Scientist: The target is a polymerase nucleotidyl transferase domain-containing protein from unclassified Betaproteobacteria.

Target sequence: MATDIVPIIAKMVRRIVRSCSPEKVILFGSHATGRADSDSDVDLLVVMKAVKSKARQEVALRMALRDFAIPKDIVVTTAEEFEWRKNVAGTIERPADRYGQVLYEKG

Starting nanobody, numbered sequentially along the chain: QVQLVESGGGLVQPGGSLRLSCAASRSLSSFWSMGWYRQAPGKERESVASHYFDGSTSYADSVKGRFTISRDNAKNTVYLQMNSLKPEDTAVYYCTTLDKSTFQRSWGQGTQVTVSS

Structure prediction before any mutation:
Amino acid sequence: MATDIVPIIAKMVRRIVRSCSPEKVILFGSHATGRADSDSDVDLLVVMKAVKSKARQEVALRMALRDFAIPKDIVVTTAEEFEWRKNVAGTIERPADRYGQVLYEKG
Amino acid sequence: QVQLVESGGGLVQPGGSLRLSCAASRSLSSFWSMGWYRQAPGKERESVASHYFDGSTSYADSVKGRFTISRDNAKNTVYLQMNSLKPEDTAVYYCTTLDKSTFQRSWGQGTQVTVSS
């Protein structure tokens, strides 16, 4: 059994929340479905009310989390985009909505 | 695998108060988060209040200042104190938990809250 990932995910989520005040942070992928192994990425979808540049926000979050020594993938979306993309095949938002776990939700 | 039993719903006049309870079949320390969602007729289920494993809380803007989430670890119970209730708060309220080790979410059966004169 590898290192317990839960405390690491908790610290990451708290830092994301302090960093950008998201509406929601969703864990998706294998960790959300219980199929993760020690090499699996921690996949987080960060849903923000508004953002000037998703790419710049993603870079900022990756930099803020770089000291965590685990494989991770951080994707930013907006609340408006999440609402329609969750119904579109091929998006990240659809599996995140259907099979993800909401780790943090503002209101 | 986790059983959640809600109680405390009912009919109340505007301006009134209710306290919802949710008894869990497992220690509250086993949960990443515990909270309350609500669903009004014809609307999507929405988050109301959450209590995270680290003691932090969050609230929907529509209830901030009026609702308070709390817990009693000895009783494995989570509470939602609802004050200054409005007709807009009318909904079925669901207790929910997220397992700390599997991230599996569990839901209670719901308790009806009706705010009307």
């Amino acid at each position: 059994m590898a290192t317990d990932i839960v405390p690491i995910i908790a610290k990451m989520v708290r830092r994301i929340v302090r960093s950008c005040s998201p509406e929601k942070v969703i864990l998706f992928g294998s960790h959300a479905t219980g199929r993760a192994d020690s090499d699996s990425d921690v996949d987080l979808l960060v849903v923000m009310k508004a953002v000037k540049s998703k790419a710049r926000q993603e870079v900022a979050l990756r930099m803020a989390l770089r000291d965590f020594a685990i494989p991770k993938d951080i994707v930013v979306t907006t609340a408006e985009e999440f609402e329609w993309r969750k119904n579109v095949a091929g998006t990240i938002e659809r599996p995140a909505d259907r099979y993800g776990q909401v780790l943090y939700e503002k209101g | 695998q986790v059983q959640l039993v809600e109680s405390g719903g009912g009919l109340v006049q505007p301006g009134g108060s209710l306290r919802l309870s949710c008894a869990a079949s497992r220690s509250l320390s086993s949960f990443w988060s515990m909270g309350w969602y609500r669903q009004a007729p014809g609307k999507e289920r929405e988050s109301v209040a959450s209590h995270y494993f680290d003691g932090s809380t969050s609230y929907a803007d529509s209830v901030k200042g009026r609702f308070t989430i709390s817990r009693d670890n000895a009783k494995n119970t989570v509470y939602l104190q609802m004050n200054s209730l409005k007709p807009e708060d009318t909904a079925v309220y669901y207790c929910t938990t997220l397992d700390k080790s599997t991230f599996q979410r569990s839901w209670g059966q719901g308790t009806q809250v009706t705010v009307s004169s």

Colleague: Every structure and outcome here is a model's prediction of the interface, and none is a laboratory measurement.

Scientist: What happens with Y52N in the binder's CDR2, plus L98I and S101T in CDR3?

Colleague: The modelled interface deteriorates, so the starting nanobody remains the parent sequence. The mutations trade a ring for a small amide and add branching near the backbone. The model cannot place either nanobody reliably on the target, so there are no contacts to explain the difference.

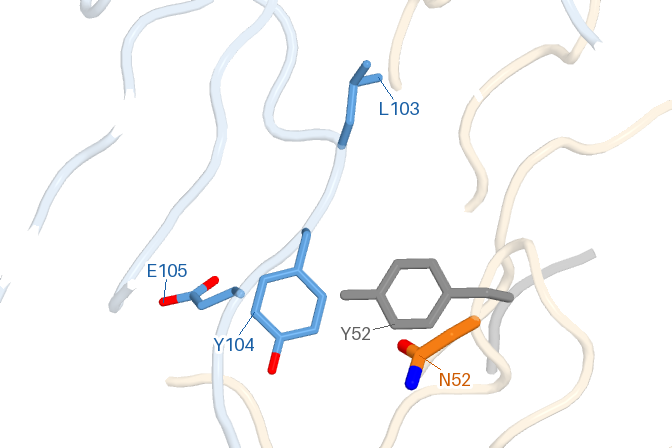
Y52N near target Leu103, Tyr104 and Glu105, with the old side chain gray, the new one orange and target residues blue. Only one of the repeated predictions is pictured each time, with dashes for its possible hydrogen bonds; only those that persist from model to model count as bonds in the text.

Scientist: And F53K in CDR2 with K100R in CDR3?

Colleague: That design is less likely to bind, by the model, and is dropped. It replaces a hydrophobic ring with a positive charge and swaps one basic side chain for another, without settling on a site.

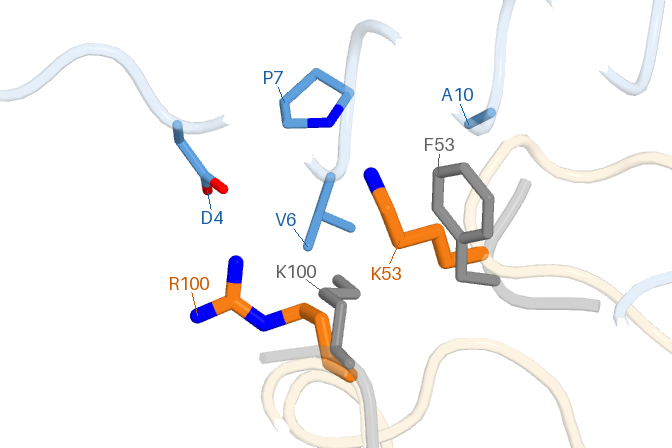
F53K and K100R with target Asp4, Val6, Pro7 and Ala10.

Scientist: What about F53Y and F103Y, in CDR2 and CDR3?

Colleague: The modelled interface deteriorates, and the parent stays. Each ring gains a hydroxyl that could form a hydrogen bond, but the pose is too uncertain to identify a partner.

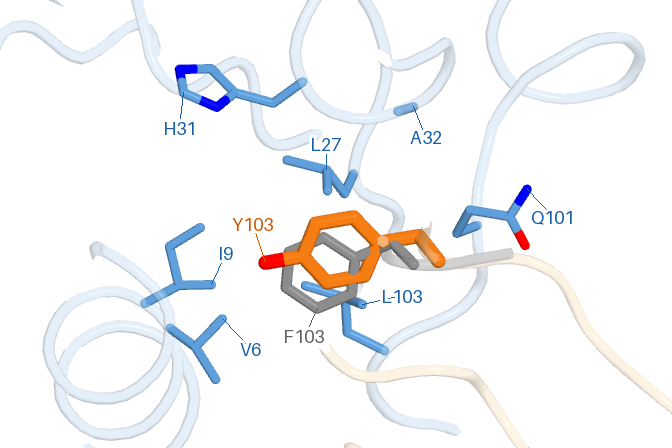
F103Y among target Val6, Ile9, Leu27 and Leu103.

Scientist: Suppose the tyrosines go elsewhere in those loops, with S58Y and R105Y?

Colleague: By the model, binding becomes less likely, so neither is kept. The binder gains aromatic surface and loses a positive charge, yet its position remains unresolved.

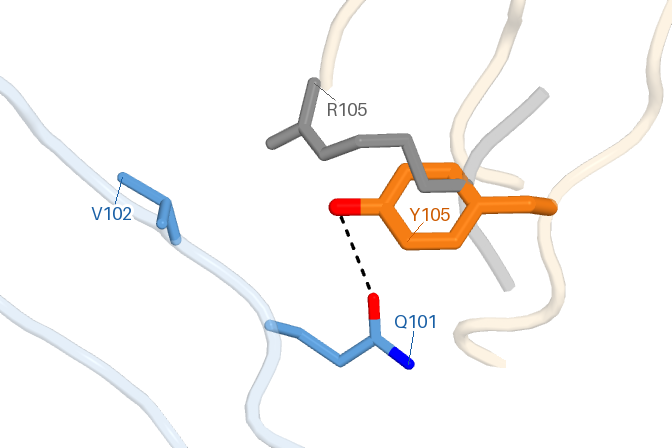
R105Y beside target Gln101 and Val102.

Scientist: How do Y52W and S58L fare, both in CDR2?

Colleague: They give a poorer modelled interface and are discarded. Both side chains become larger and more hydrophobic, which generally helps only when there is a matching surface to cover. No dependable fit emerges here.

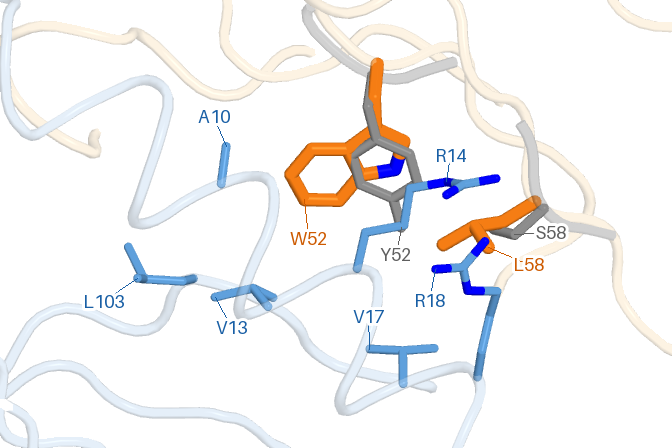
Y52W and S58L near target Ala10, Val13, Arg14 and Val17, with the parent laid onto the new pose.

Scientist: What do F53L, D54G and F103P do?

Colleague: The modelled interface deteriorates, leaving the parent unchanged. CDR2 loses a ring and an acid, while CDR3 exchanges a ring for proline. Glycine loosens a backbone and proline restricts it, but without a trustworthy pose I cannot say whether either matters.

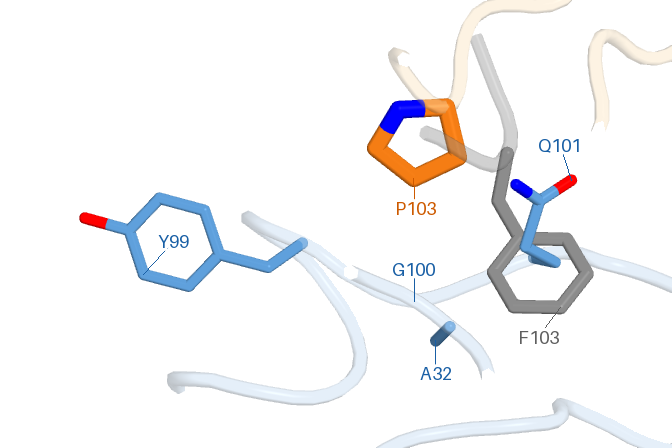
F103P near target Ala32, Tyr99 and Gln101, with the parent laid onto the new pose.

Scientist: And glutamines in CDR2, through D54Q and S58Q?

Colleague: The model makes this design less likely to bind, and it is set aside. Glutamine offers a longer reach for hydrogen bonding, at the price of the binder's Asp54 charge. The docking is still uncertain.

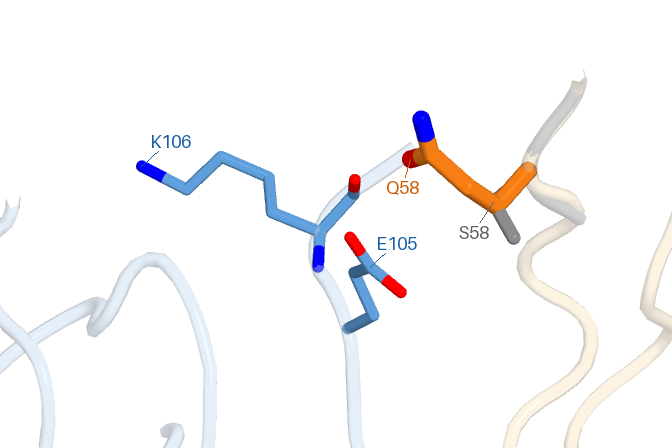
S58Q beside target Glu105 and Lys106, with the parent laid onto the new pose.

Scientist: What about W32Y in CDR1 with F103K in CDR3?

Colleague: The modelled interface deteriorates, so the parent stands. One ring shrinks and another gives way to a flexible, charged chain. No reliable contacts show which change is responsible.

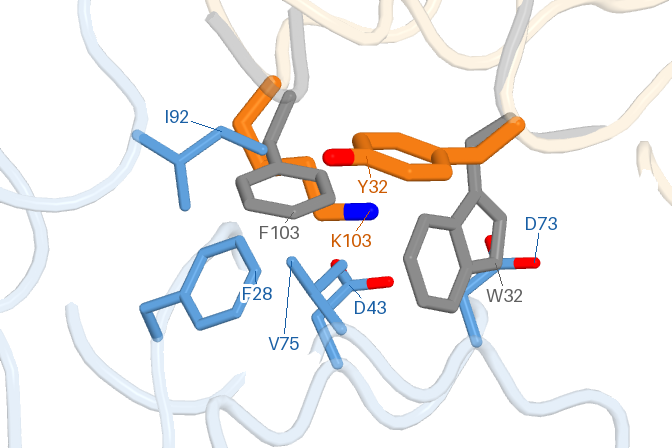
F103K and W32Y with target Phe28, Asp43, Asp73 and Ile92, with the parent laid onto the new pose.

Scientist: How does CDR2 respond to Y52L and F53V?

Colleague: Binding is less likely, by the model, and both are rejected. Neighboring rings become smaller aliphatic groups, and the binder still has no well-defined position.

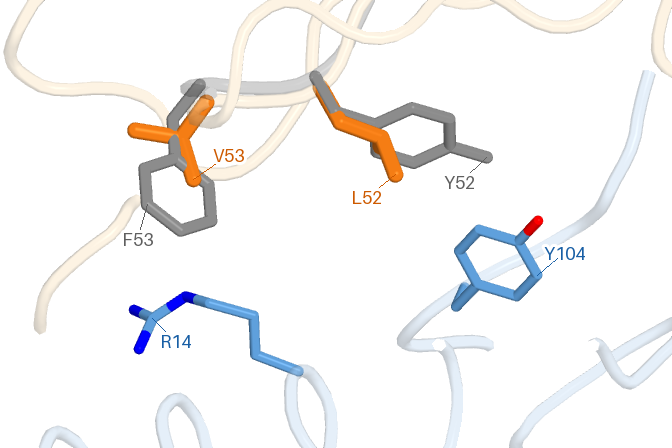
Y52L and F53V near target Arg14 and Tyr104, with the parent laid onto the new pose.

Scientist: And Y59R in CDR2 together with F103Y?

Colleague: The modelled interface deteriorates, and we keep the starting sequence. CDR2 exchanges a ring for a positive charge and CDR3 gains a hydroxyl, but the placement is too doubtful to suggest a cause.

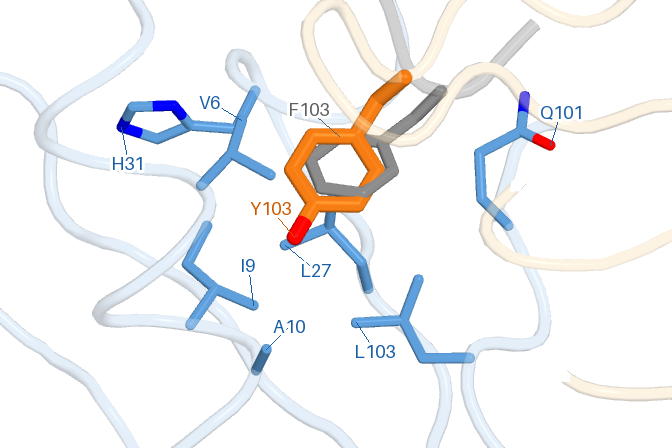
F103Y among target Val6, Ile9, Ala10, Leu27 and Leu103.

Scientist: What happens when W32Y is paired with L98Q in CDR3?

Colleague: The modelled interface improves greatly, and this becomes the parent sequence. The binder now takes a definite position against a target helix and strand. Its Tyr32 rests against target Ala10 on the helix and Leu103 on the strand, and hydrogen bonds to the backbone of that leucine. Binder Gln98 hydrogen bonds to the backbone of target Val102.

Scientist: Why might that chemistry suit the site?

Colleague: An exposed strand backbone offers polar groups that a leucine side chain cannot pair with, whereas glutamine can. Tyrosine can both cover hydrophobic surface and supply a hydrogen bond. These bonds plausibly fix the binder's position. Still, W32Y did not rescue the design containing F103K, and L98Q is not tested alone, so the credit belongs to the pair.

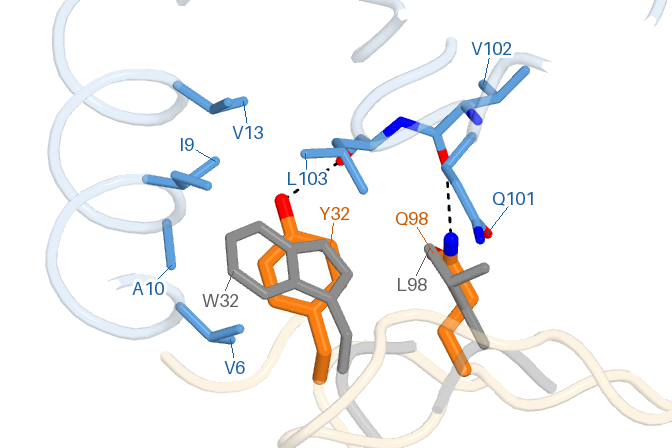
W32Y and L98Q with target Ala10, Val102 and Leu103.

Scientist: From that parent, what do S29D, F53Y and S101G do, one in each CDR?

Colleague: This design is more likely to bind, by the model, and all three are carried forward. Binder position 29 has no consistent contact as either serine or aspartate. Tyr53 lies against target Ala10, as Phe53 did. Gly101 only grazes target Thr3 and Val6, where Ser101 grazed Val6. Such similar contacts do not explain the gain.

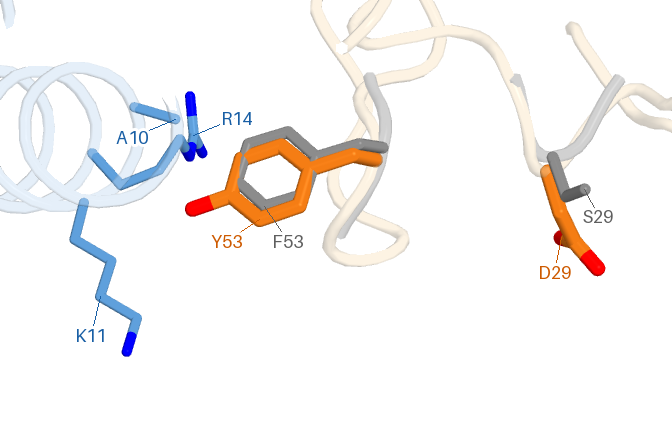
F53Y and S29D, with target Ala10, Lys11 and Arg14.

Scientist: What about S56Y in CDR2 and K100A in CDR3?

Colleague: The modelled interface improves, making this the parent sequence. Binder Ser56 had a hydrogen bond to target Arg14, whereas Tyr56 lies against both Arg14 and Val17 on the helix. Binder position 100 just brushes target Val6 before and after. Elsewhere, binder Ser58 loses its hydrogen bond to the backbone of target Glu105.

A ring can cover the long arginine side chain and the neighboring valine together, which may outweigh the lost bonds. Removing the lysine's charge near a hydrophobic patch could also contribute.

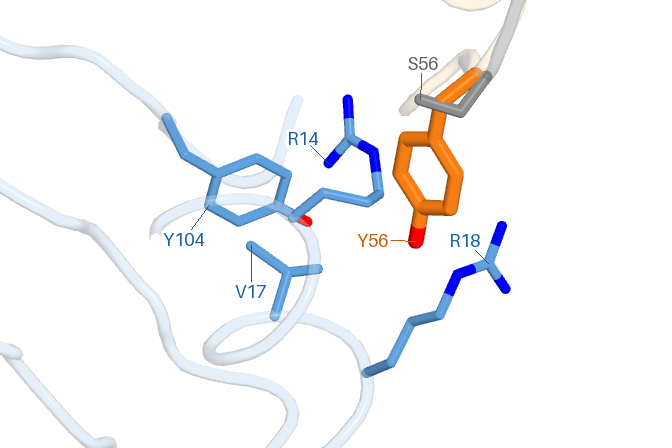
S56Y with target Arg14, Val17, Arg18 and Tyr104.

Scientist: How do Y32V in CDR1 and D54Y in CDR2 turn out?

Colleague: The modelled interface deteriorates sharply, so the parent is retained. The model can no longer place the binder with confidence. In the parent, binder Tyr32 spans target Ala10 and Leu103 and bonds to the strand backbone, while binder Asp54 forms a salt bridge with target Arg14. Valine is short and has no hydroxyl, and tyrosine lacks aspartate's charge. Either loss could plausibly undo the pose.

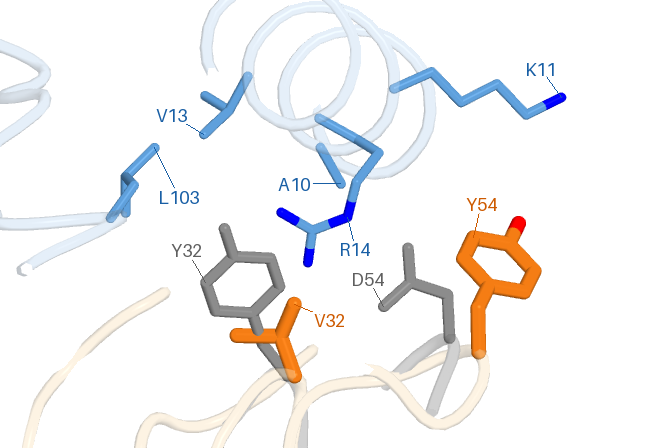
D54Y and Y32V with target Ala10, Arg14 and Leu103, with the variant laid onto the parent's pose.

Scientist: And Y53F with Y56T, both in CDR2?

Colleague: By the model, this one is less likely to bind, and both tyrosines stay. Binder Phe53 keeps the contact with target Ala10 and adds one with Arg14. Thr56 hydrogen bonds to Arg14 but gives up the tyrosine's packing against that residue and Val17. The bond between the backbones of binder Ser50 and target Gly107 also disappears.

Threonine behaves much like the earlier serine, which suggests that covering the helix is worth more here than a small polar contact. The accompanying Y53F leaves that unproven.

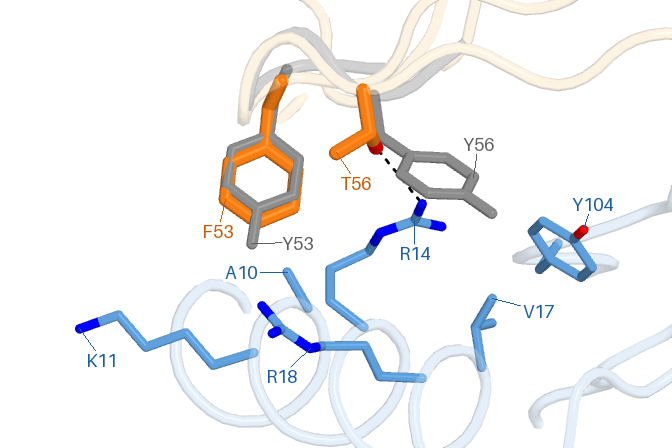
Y56T and Y53F with target Ala10, Arg14, Val17 and Arg18.

Scientist: What if Y53F comes with D54N and S58Y in the same loop?

Colleague: The design is far less likely to bind, by the model, and is dropped. No reliable pose survives. In the parent, binder Tyr53 sits on target Ala10, Asp54 pairs with target Arg14, and Ser58 hydrogen bonds to target Tyr104 and the backbone of Gly107.

Asparagine keeps aspartate's shape but cannot make a salt bridge, and a tyrosine may crowd the space where serine fits. The previous design kept its pose with Y53F, so suspicion falls mainly on the other two. Both designs that remove Asp54 from a docked parent lose the pose, although each carries other mutations.

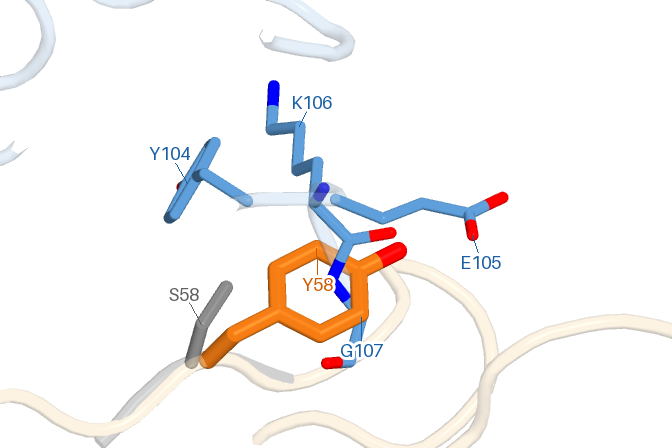
S58Y beside target Tyr104, Glu105, Lys106 and Gly107, with the variant laid onto the parent's pose.

Scientist: What comes of A100W and F103W in CDR3?

Colleague: The modelled interface improves, and both are kept. Binder Ala100 hardly reached target Val6, but Trp100 lies against Val6 and Ala10. Binder Trp103 retains phenylalanine's contacts with target Val6, Ile9, Leu27 and Leu103, and extends to Gln101. The larger rings probably cover the hydrophobic surface between helix and strands more fully, though their contributions cannot be separated.

Other contacts appear as well. Binder Tyr53 hydrogen bonds to the backbone of target Ala10, Tyr56 reaches target Arg18, and framework Asp61 forms a salt bridge with target Lys106.

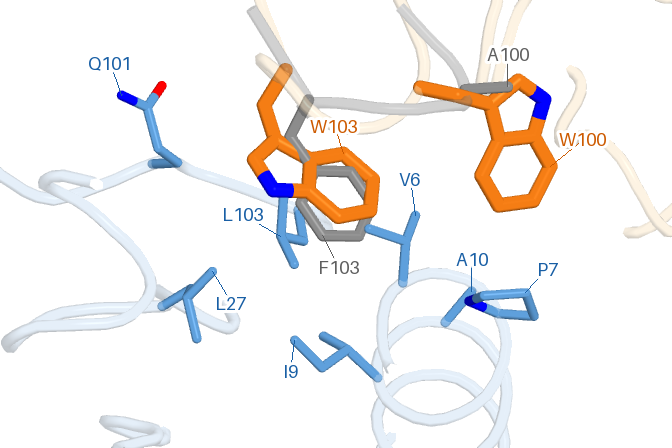
F103W and A100W with target Val6, Ile9, Ala10, Leu27, Gln101 and Leu103.

Scientist: Which design is best overall?

Colleague: That last one, which has a confidently modelled interface and is predicted to be far more likely to bind than the start. It carries S29D, W32Y, F53Y, S56Y, L98Q, K100W, S101G and F103W.

Final sequence: QVQLVESGGGLVQPGGSLRLSCAASRSLDSFYSMGWYRQAPGKERESVASHYYDGYTSYADSVKGRFTISRDNAKNTVYLQMNSLKPEDTAVYYCTTQDWGTWQRSWGQGTQVTVSS

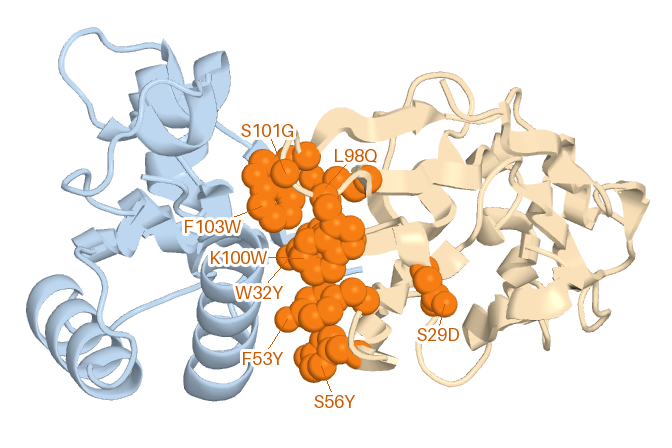
The whole final complex, with the target pale blue, the binder pale orange and side chains that differ from the start as orange spheres.

Scientist: So what does this target want from a binder?

Colleague: The predictions favor aromatic cover for the helix and hydrogen bonds along the adjacent strand. Tryptophans at binder positions 100 and 103 suit the hydrophobic patch around target Val6. Binder Tyr32 and Gln98 bond to the backbone of target Leu103 and Val102. Along the helix, binder Tyr53 covers target Ala10, Tyr56 covers Arg14, Val17 and Arg18, and an acid at binder position 54 pairs with Arg14.

Unchanged residues hold the end of the target chain. Binder Tyr52 lies against target Arg14 and Tyr104 and bonds to the backbone of Glu105. The binder's small Ser47, Ser50 and Ser58 bond to target Gly107, while its Tyr37 and Asp61 engage target Glu105 and Lys106.

The predictions argue against removing the charge at binder position 54, replacing the rings at 32 or 56 with small side chains, or adding bulk at 58. Each warning comes from combined mutations, so it is firmer for those combinations than for any single position.